# Fitting a nanobody to an SRPBCC family protein

How does a binder cover oily side chains while satisfying the polar groups around them? This site, on an SRPBCC family protein from the Terrabacteria group, mixes methionines and aromatic rings with glutamines, lysines and exposed backbone. Nothing here rests on measurement: all structures and outcomes are computed.

Target: MVNYKISMDINKPINEVVSLYTNLGRMTEWEPGLKEIIETKGKLFNTGSEGVLVFHYQNQEMRMKTFVESNQLPKQITIIYEMMGTWNRCVNNFKQVNAITVWEMNVEFRFSKPTETPKEKFIEQTTSGMKLFKAFVEQN

Starting nanobody: EVQLVESGGGLVQAGGSLRLSCVASGIDYTSPFMAWYRQPPGNERDWVATILFSSTKYADSVKGRFTVSRDNAKNTLYLQMNSLEPEDTATYYCWDVLARIWGQGTLVTVSS

In silico complex, binder last:
Amino acid sequence: MVNYKISMDINKPINEVVSLYTNLGRMTEWEPGLKEIIETKGKLFNTGSEGVLVFHYQNQEMRMKTFVESNQLPKQITIIYEMMGTWNRCVNNFKQVNAITVWEMNVEFRFSKPTETPKEKFIEQTTSGMKLFKAFVEQN
Amino acid sequence: EVQLVESGGGLVQAGGSLRLSCVASGIDYTSPFMAWYRQPPGNERDWVATILFSSTKYADSVKGRFTVSRDNAKNTLYLQMNSLEPEDTATYYCWDVLARIWGQGTLVTVSS
Repeated sequence: MVNYKISMDINKPINEVVSLYTNLGRMTEWEPGLKEIIETKGKLFNTGSEGVLVFHYQNQEMRMKTFVESNQLPKQITIIYEMMGTWNRCVNNFKQVNAITVWEMNVEFRFSKPTETPKEKFIEQTTSGMKLFKAFVEQN
Repeated sequence: EVQLVESGGGLVQAGGSLRLSCVASGIDYTSPFMAWYRQPPGNERDWVATILFSSTKYADSVKGRFTVSRDNAKNTLYLQMNSLEPEDTATYYCWDVLARIWGQGTLVTVSS
């Protein structure tokens, strides 16, 4: 089990940030490799909804199951992801401070097989993904 | 900037074994999401295997014969290839899935 948190400022108001974070039609613009989003239960991102994120990496299809544990936007949304024996719970907190949004992600990973990957590598990956969303929002 | 360098290719007889290495340089880390691809002569690159943290997935053609592992202390990804067949002849590439970086490739030739 691996736990950590990452905080990042986004130079946009909270409602704009949250609107883009949950915009299914635009997710492929900032999530690398994402090609399709399939809603399998309810409507994403309502609480209790489920879906499948379909990624293509160099002609290999990868499917990530997603479950919205709780949607309390604009302040918080908690999403569980599962792919290749990796379970990942992300608690996304958003707070508006003046004209910017402070985004804090609390991350938990669980694995079907023990991992030797250092916590630093998980943090690097999550930070990289958060920077892509930040760049996307700030360029809109 | 991360650079990936494969090594360990060569000429081997059918039924033999080779271990390929992919060393990440330029930055002191190993990506959690890596893959091996191979390009047979005159063909497109084909997926061989993927590793995400400790979980692995293999193409049907190599399952049971090939094993991916990593040594995070050395920033090295390995591909252990056993029971090699002539159709395994290819240039093998490591791929950092999220950084979208290919290595230069290492040639494996399996003679019958």

Numbering is sequential along each chain, not by an antibody scheme. Every edit is to the binder and is compared with the baseline, the best design so far.

## Trial 1

T30N/A99D changes a CDR1 threonine that grazes target K121 and a CDR3 alanine with no steady partner. The pair strengthens the predicted association and becomes the baseline. N30 only brushes target P118 and K121, and D99 finds no lasting contact, so the contacts leave the gain unexplained.

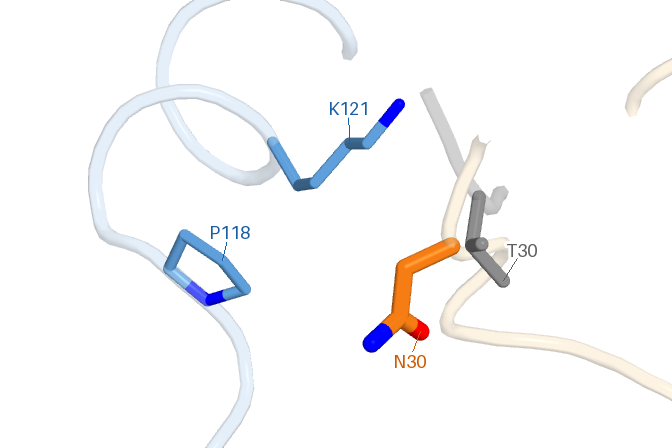
T30N near target P118 and K121, with the old side chain gray, the new orange and the target blue. Dashes in these pictures mark polar contacts in a single prediction; the text counts only contacts that most of the models share.

## Trial 2

N30Y/T50A/F53L/V97L alters N30 and three residues resting on the target: T50 on M84, V97 on Y57, and F53 among T86, F111, T117 and F122. These edits should make binding much weaker. No reliable pose emerges; losing the ring at 53 is one possible cause.

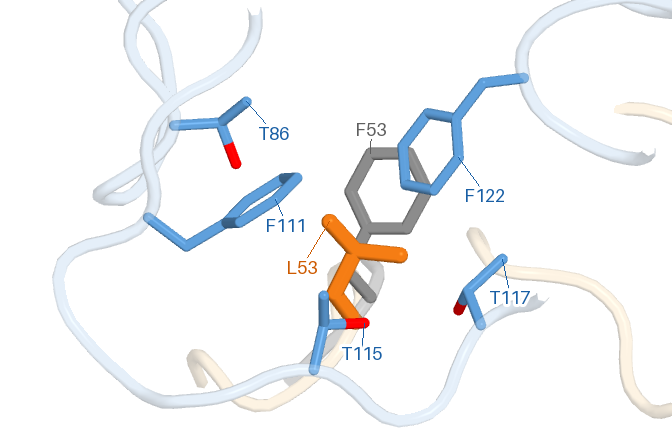
F53L with target T86, F111, T115, T117 and F122.

## Trial 3

F53M/S54W/S55M/R100V replaces that ring, a lightly engaged arginine, and two CDR2 serines that hydrogen-bond to the target backbone at P114 and M84. The predicted result is a large loss. The variant cannot be placed confidently, perhaps because bulky groups displace small hydrogen-bonding ones.

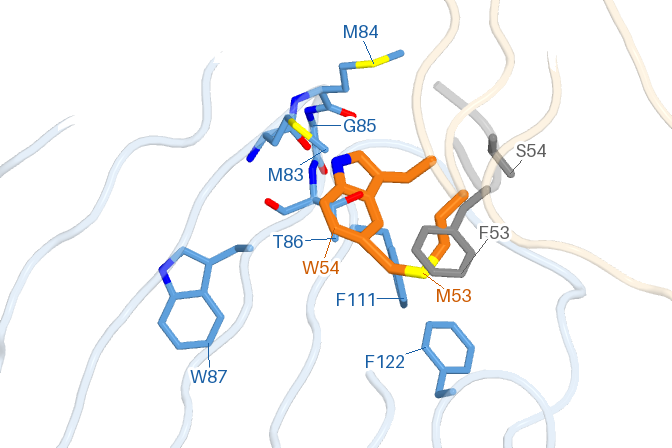
S54W and F53M, laid onto the earlier pose, near target M84, F111 and F122.

## Trial 4

P32Y/S54V changes a proline without steady contacts and the serine that touches target K113 and bonds to P114. The binder is expected to grip worse. Y32 reaches target Q125 and V54 meets F111, K113 and T115, but valine lacks a hydroxyl, and the added contact may not repay the lost bond.

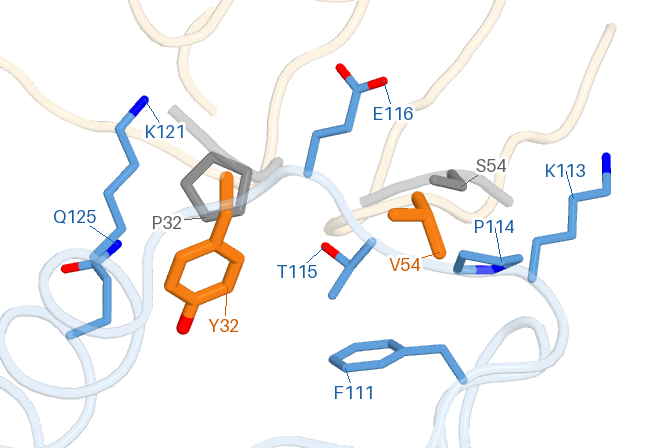
S54V and P32Y with target F111, K113, P114, T115 and Q125.

## Trial 5

F33D/S55M/T56H/R100I removes a ring lying against target Y57, M62 and M83, changes two residues beside target M84, and replaces the peripheral R100. The modelled association weakens greatly, and no pose is trustworthy. Putting a carboxylate against a hydrophobic patch is a plausible cost.

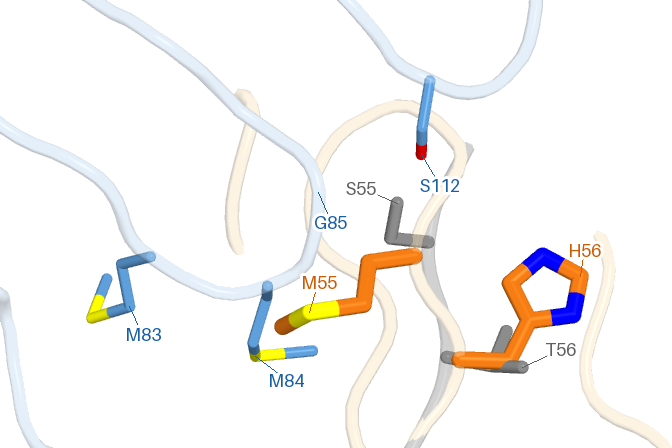
S55M and T56H, laid onto the earlier pose, near target M83, M84 and G85.

## Trial 6

N30G/L52F/T56S/L98F changes two marginal contacts and two leucines, L52 against target M84 and L98 against Q125. Binding should be tighter, and all four edits are carried forward. F52 spans target M83, M84 and T86, while F98 stays on Q125. Binder Y29 gains target P118, and T50 shifts from M84 to hydrogen-bond with Q60. A broad ring suits flexible methionines, though no edit is tested alone.

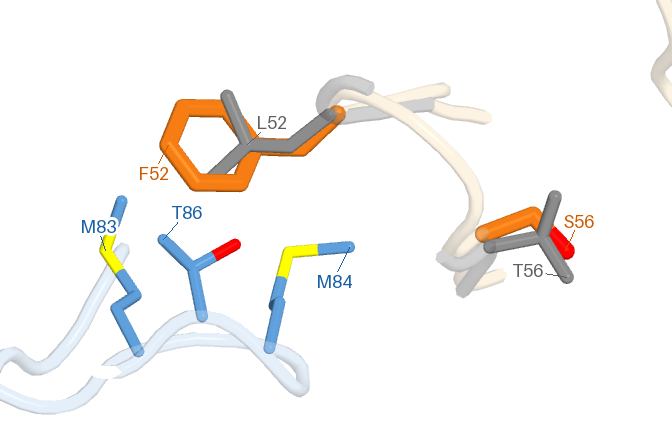
L52F and T56S with target M83, M84 and T86.

## Trial 7

F33Y/F53W enlarges the ring against target Y57 and M62 and the ring among F111, T117 and F122. The computed result is a large loss against the baseline. Y33 keeps its partners and W53 adds target K121 and Q125, but binder T50 and K57 lose their bonds to target Q60 and the E61 backbone. Extra bulk may lever that polar edge away.

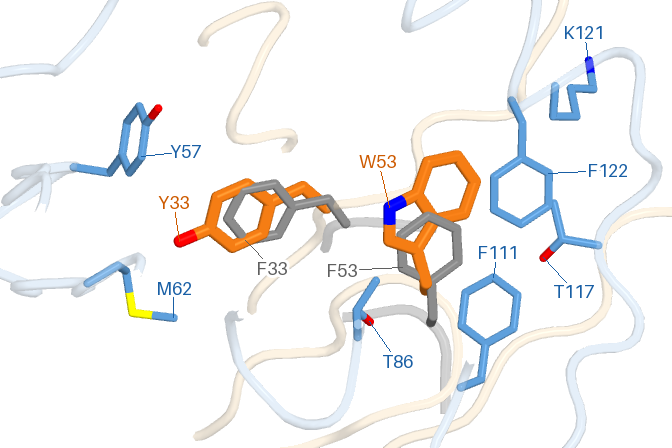
F53W and F33Y with target Y57, M62, F111, K121 and F122.

## Trial 8

T50P/K57Y replaces both residues that bond to target Q60 and E61. The binder is predicted to grip far worse. Its pose changes: P50 skims target M84, and the new tyrosine lies against G85 and S112. Losing both bonds probably helps unseat it.

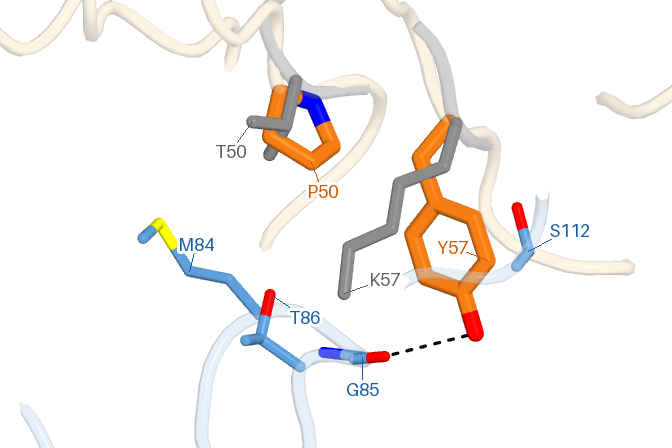
K57Y and T50P near target M84, G85 and S112, with the old binder laid onto the new pose.

## Trial 9

T50R/F53I changes the partner of target Q60 and the ring beside target F111 and F122. The predicted association weakens sharply. R50 turns to target M84, and binder K57 loses its bond. I53 still reaches both phenylalanines, but a branched chain may fit them less well than a flat ring.

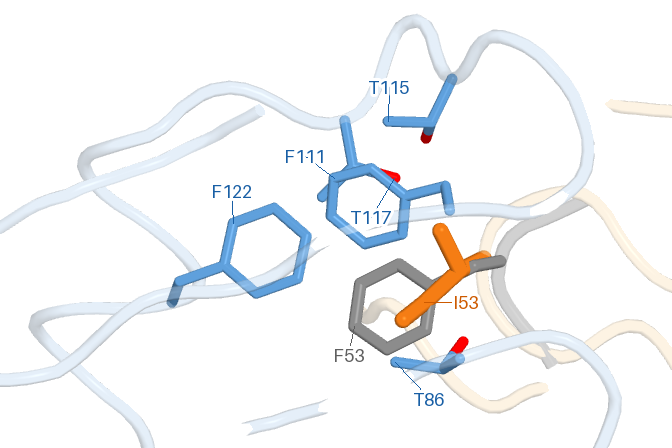
F53I with target T86, F111, T115, T117 and F122.

## Trial 10

F53L/S56N/K57R/F98K replaces the same ring, a serine grazing target M84, the lysine bonded to E61 and the ring on Q125. Binding should be much weaker. L53 keeps the old partners, but N56 has none, R57 trades the bond for contact with target M84, and K98 hardly reaches Q125. Several losses may add up.

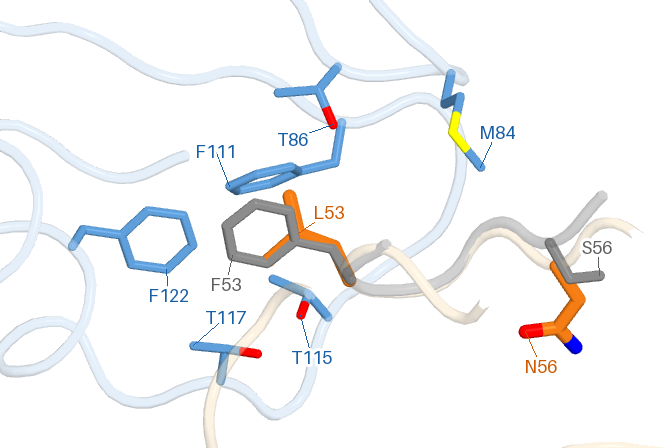
F53L and S56N with target M84, F111, T117 and F122.

## Trial 11

Y29N/F33Q removes two CDR1 rings. Y29 covers target T117, P118 and K121 and bonds to the T117 backbone; F33 covers Y57 and M62. The modelled outcome is a large loss. N29 retains only P118, Q33 just brushes its partners, and the bonds to target Q60 and E61 disappear. Small amides probably cannot replace so much nonpolar surface.

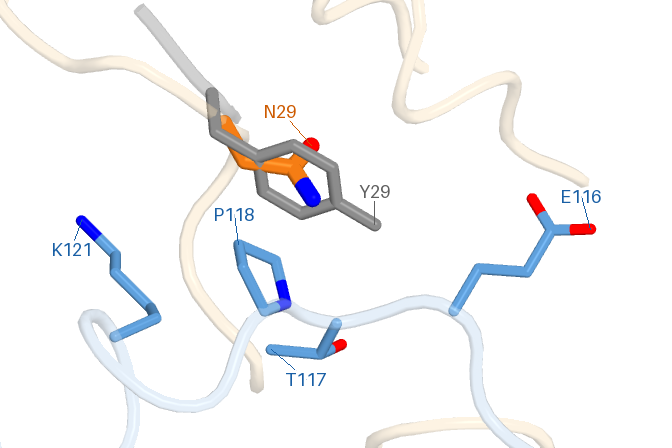
Y29N with target E116, T117, P118 and K121.

## Trial 12

G30T/F52L/F98L/D99A alters the glycine near target K121, the rings on M84 and Q125, and an unpartnered aspartate. The expected grip is worse. T30 gains a backbone bond to K121, but L52 holds only M84, and binder T50 leaves target Q60. This return toward the starting sequence is consistent with a ring helping at 52.

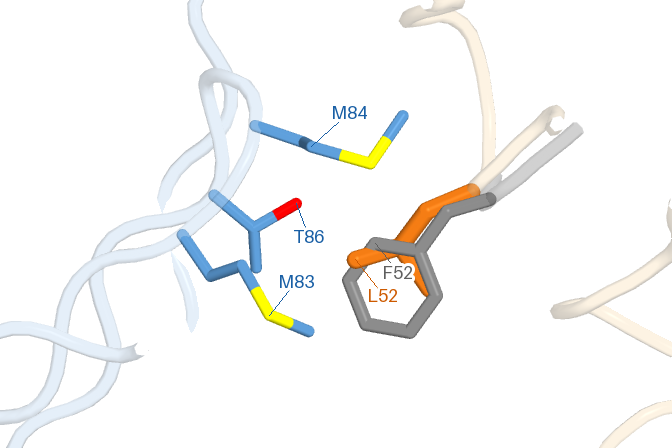
F52L with target M83, M84 and T86.

## Trial 13

Y29D/F52L/S56T/F98L replaces the tyrosine over target P118, those same two rings and the serine near M84. The computed association weakens. D29 forms a salt bridge with target K121, but L52 covers less and the Q60 and E61 bonds vanish. An exposed ion pair may be poor compensation.

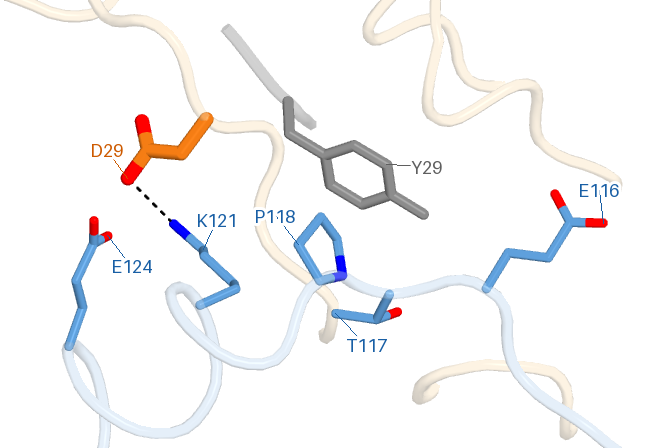
Y29D with target T117, P118, K121 and E124.

## Trial 14

K57N/V97I/F98Q/R100M changes the lysine bonded to target E61 and three CDR3 residues beside target Y57, Q125 and P32. The set should weaken binding greatly. I97 keeps its partner, but Q98 touches only lightly and M100 has no steady contact. N57 loses the bond, possibly for lack of reach.

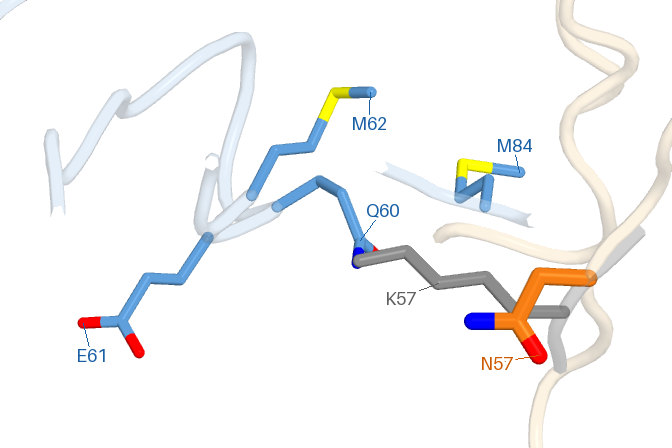
K57N with target Q60, E61, M62 and M84.

## Trial 15

F52W/S54D/K57R/W95S alters the residues engaging target M84, P114, E61 and Q58, respectively. The prediction is a loss against the baseline. W52, D54 and S95 hydrogen-bond to target T86, T115 and Q58, while R57 again misses E61. New bonds apparently fail to offset the lost ones and the missing tryptophan face at 95.

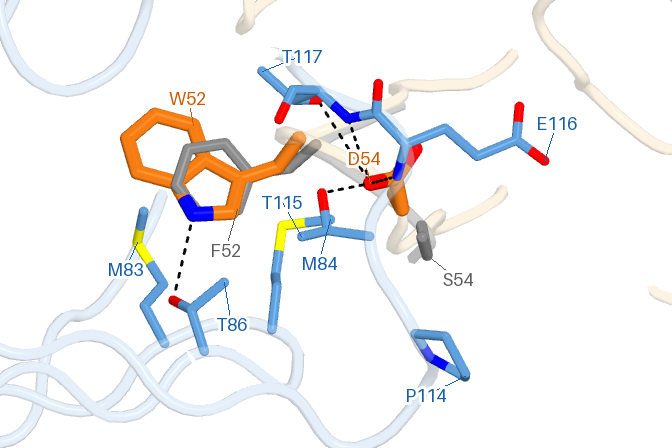
F52W and S54D with target M83, M84, T86 and T115.

## Trial 16

T50I/S56M replaces the threonine bonded to target Q60 and the serine skimming M84. The binder is expected to grip worse. I50 still touches Q60 but cannot hydrogen-bond to it, and M56 adds little, which points to the value of the hydroxyl at 50.

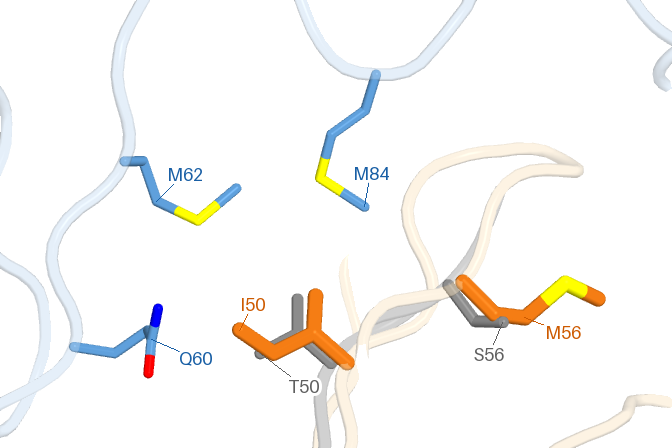
T50I and S56M with target Q60, M62 and M84.

## Trial 17

G30N/S54G/F98L/R100K changes residues near target K121, P114, Q125 and P32, respectively. The predicted association strengthens, and the edits are kept. N30 hydrogen-bonds to target E116 through side chain and backbone, G54 bonds to K113 through its backbone, and L98 touches K121 and Q125. K100 has no steady partner. Glycine may let CDR2 settle closer, but the credit cannot be divided.

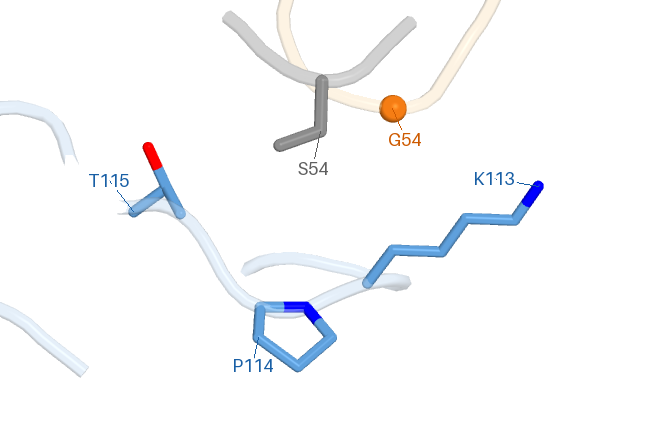
S54G with target K113, P114 and T115.

## What the target wants

The design from trial 17 is the best overall, with a confidently modelled interface and predicted binding far better than at the start. It carries T30N/L52F/S54G/T56S/A99D/R100K.

Final nanobody: EVQLVESGGGLVQAGGSLRLSCVASGIDYNSPFMAWYRQPPGNERDWVATIFFGSSKYADSVKGRFTVSRDNAKNTLYLQMNSLEPEDTATYYCWDVLDKIWGQGTLVTVSS

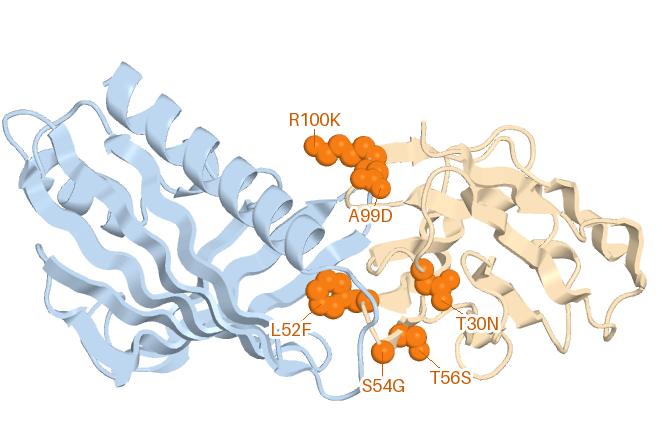
The final complex, with the target pale blue, the binder pale orange and side chains that differ from the start as orange spheres.

The predictions favor aromatic cover for the target's nonpolar patches: binder F53 against target F111 and F122, F52 over M83 and M84, F33 on M62, and Y29 over T117 and P118. Binder Y37, W47, W95 and W102 surround target Q58 and Q60.

At the polar rim they favor binder T50 for target Q60, K57 for the E61 backbone, S55 for the M84 backbone, and glycine or serine at 54. In the final model, binder N30 bonds to target E116, L98 rests on Q125, and D99 forms a salt bridge with K121.

Because edits always came in groups, single-position preferences remain inferences. The predictions argue against resizing F53, placing small polar groups at 29 or 33, enlarging 54 or 55, and giving up the hydrogen bonds at 50 and 57 for extra contact elsewhere.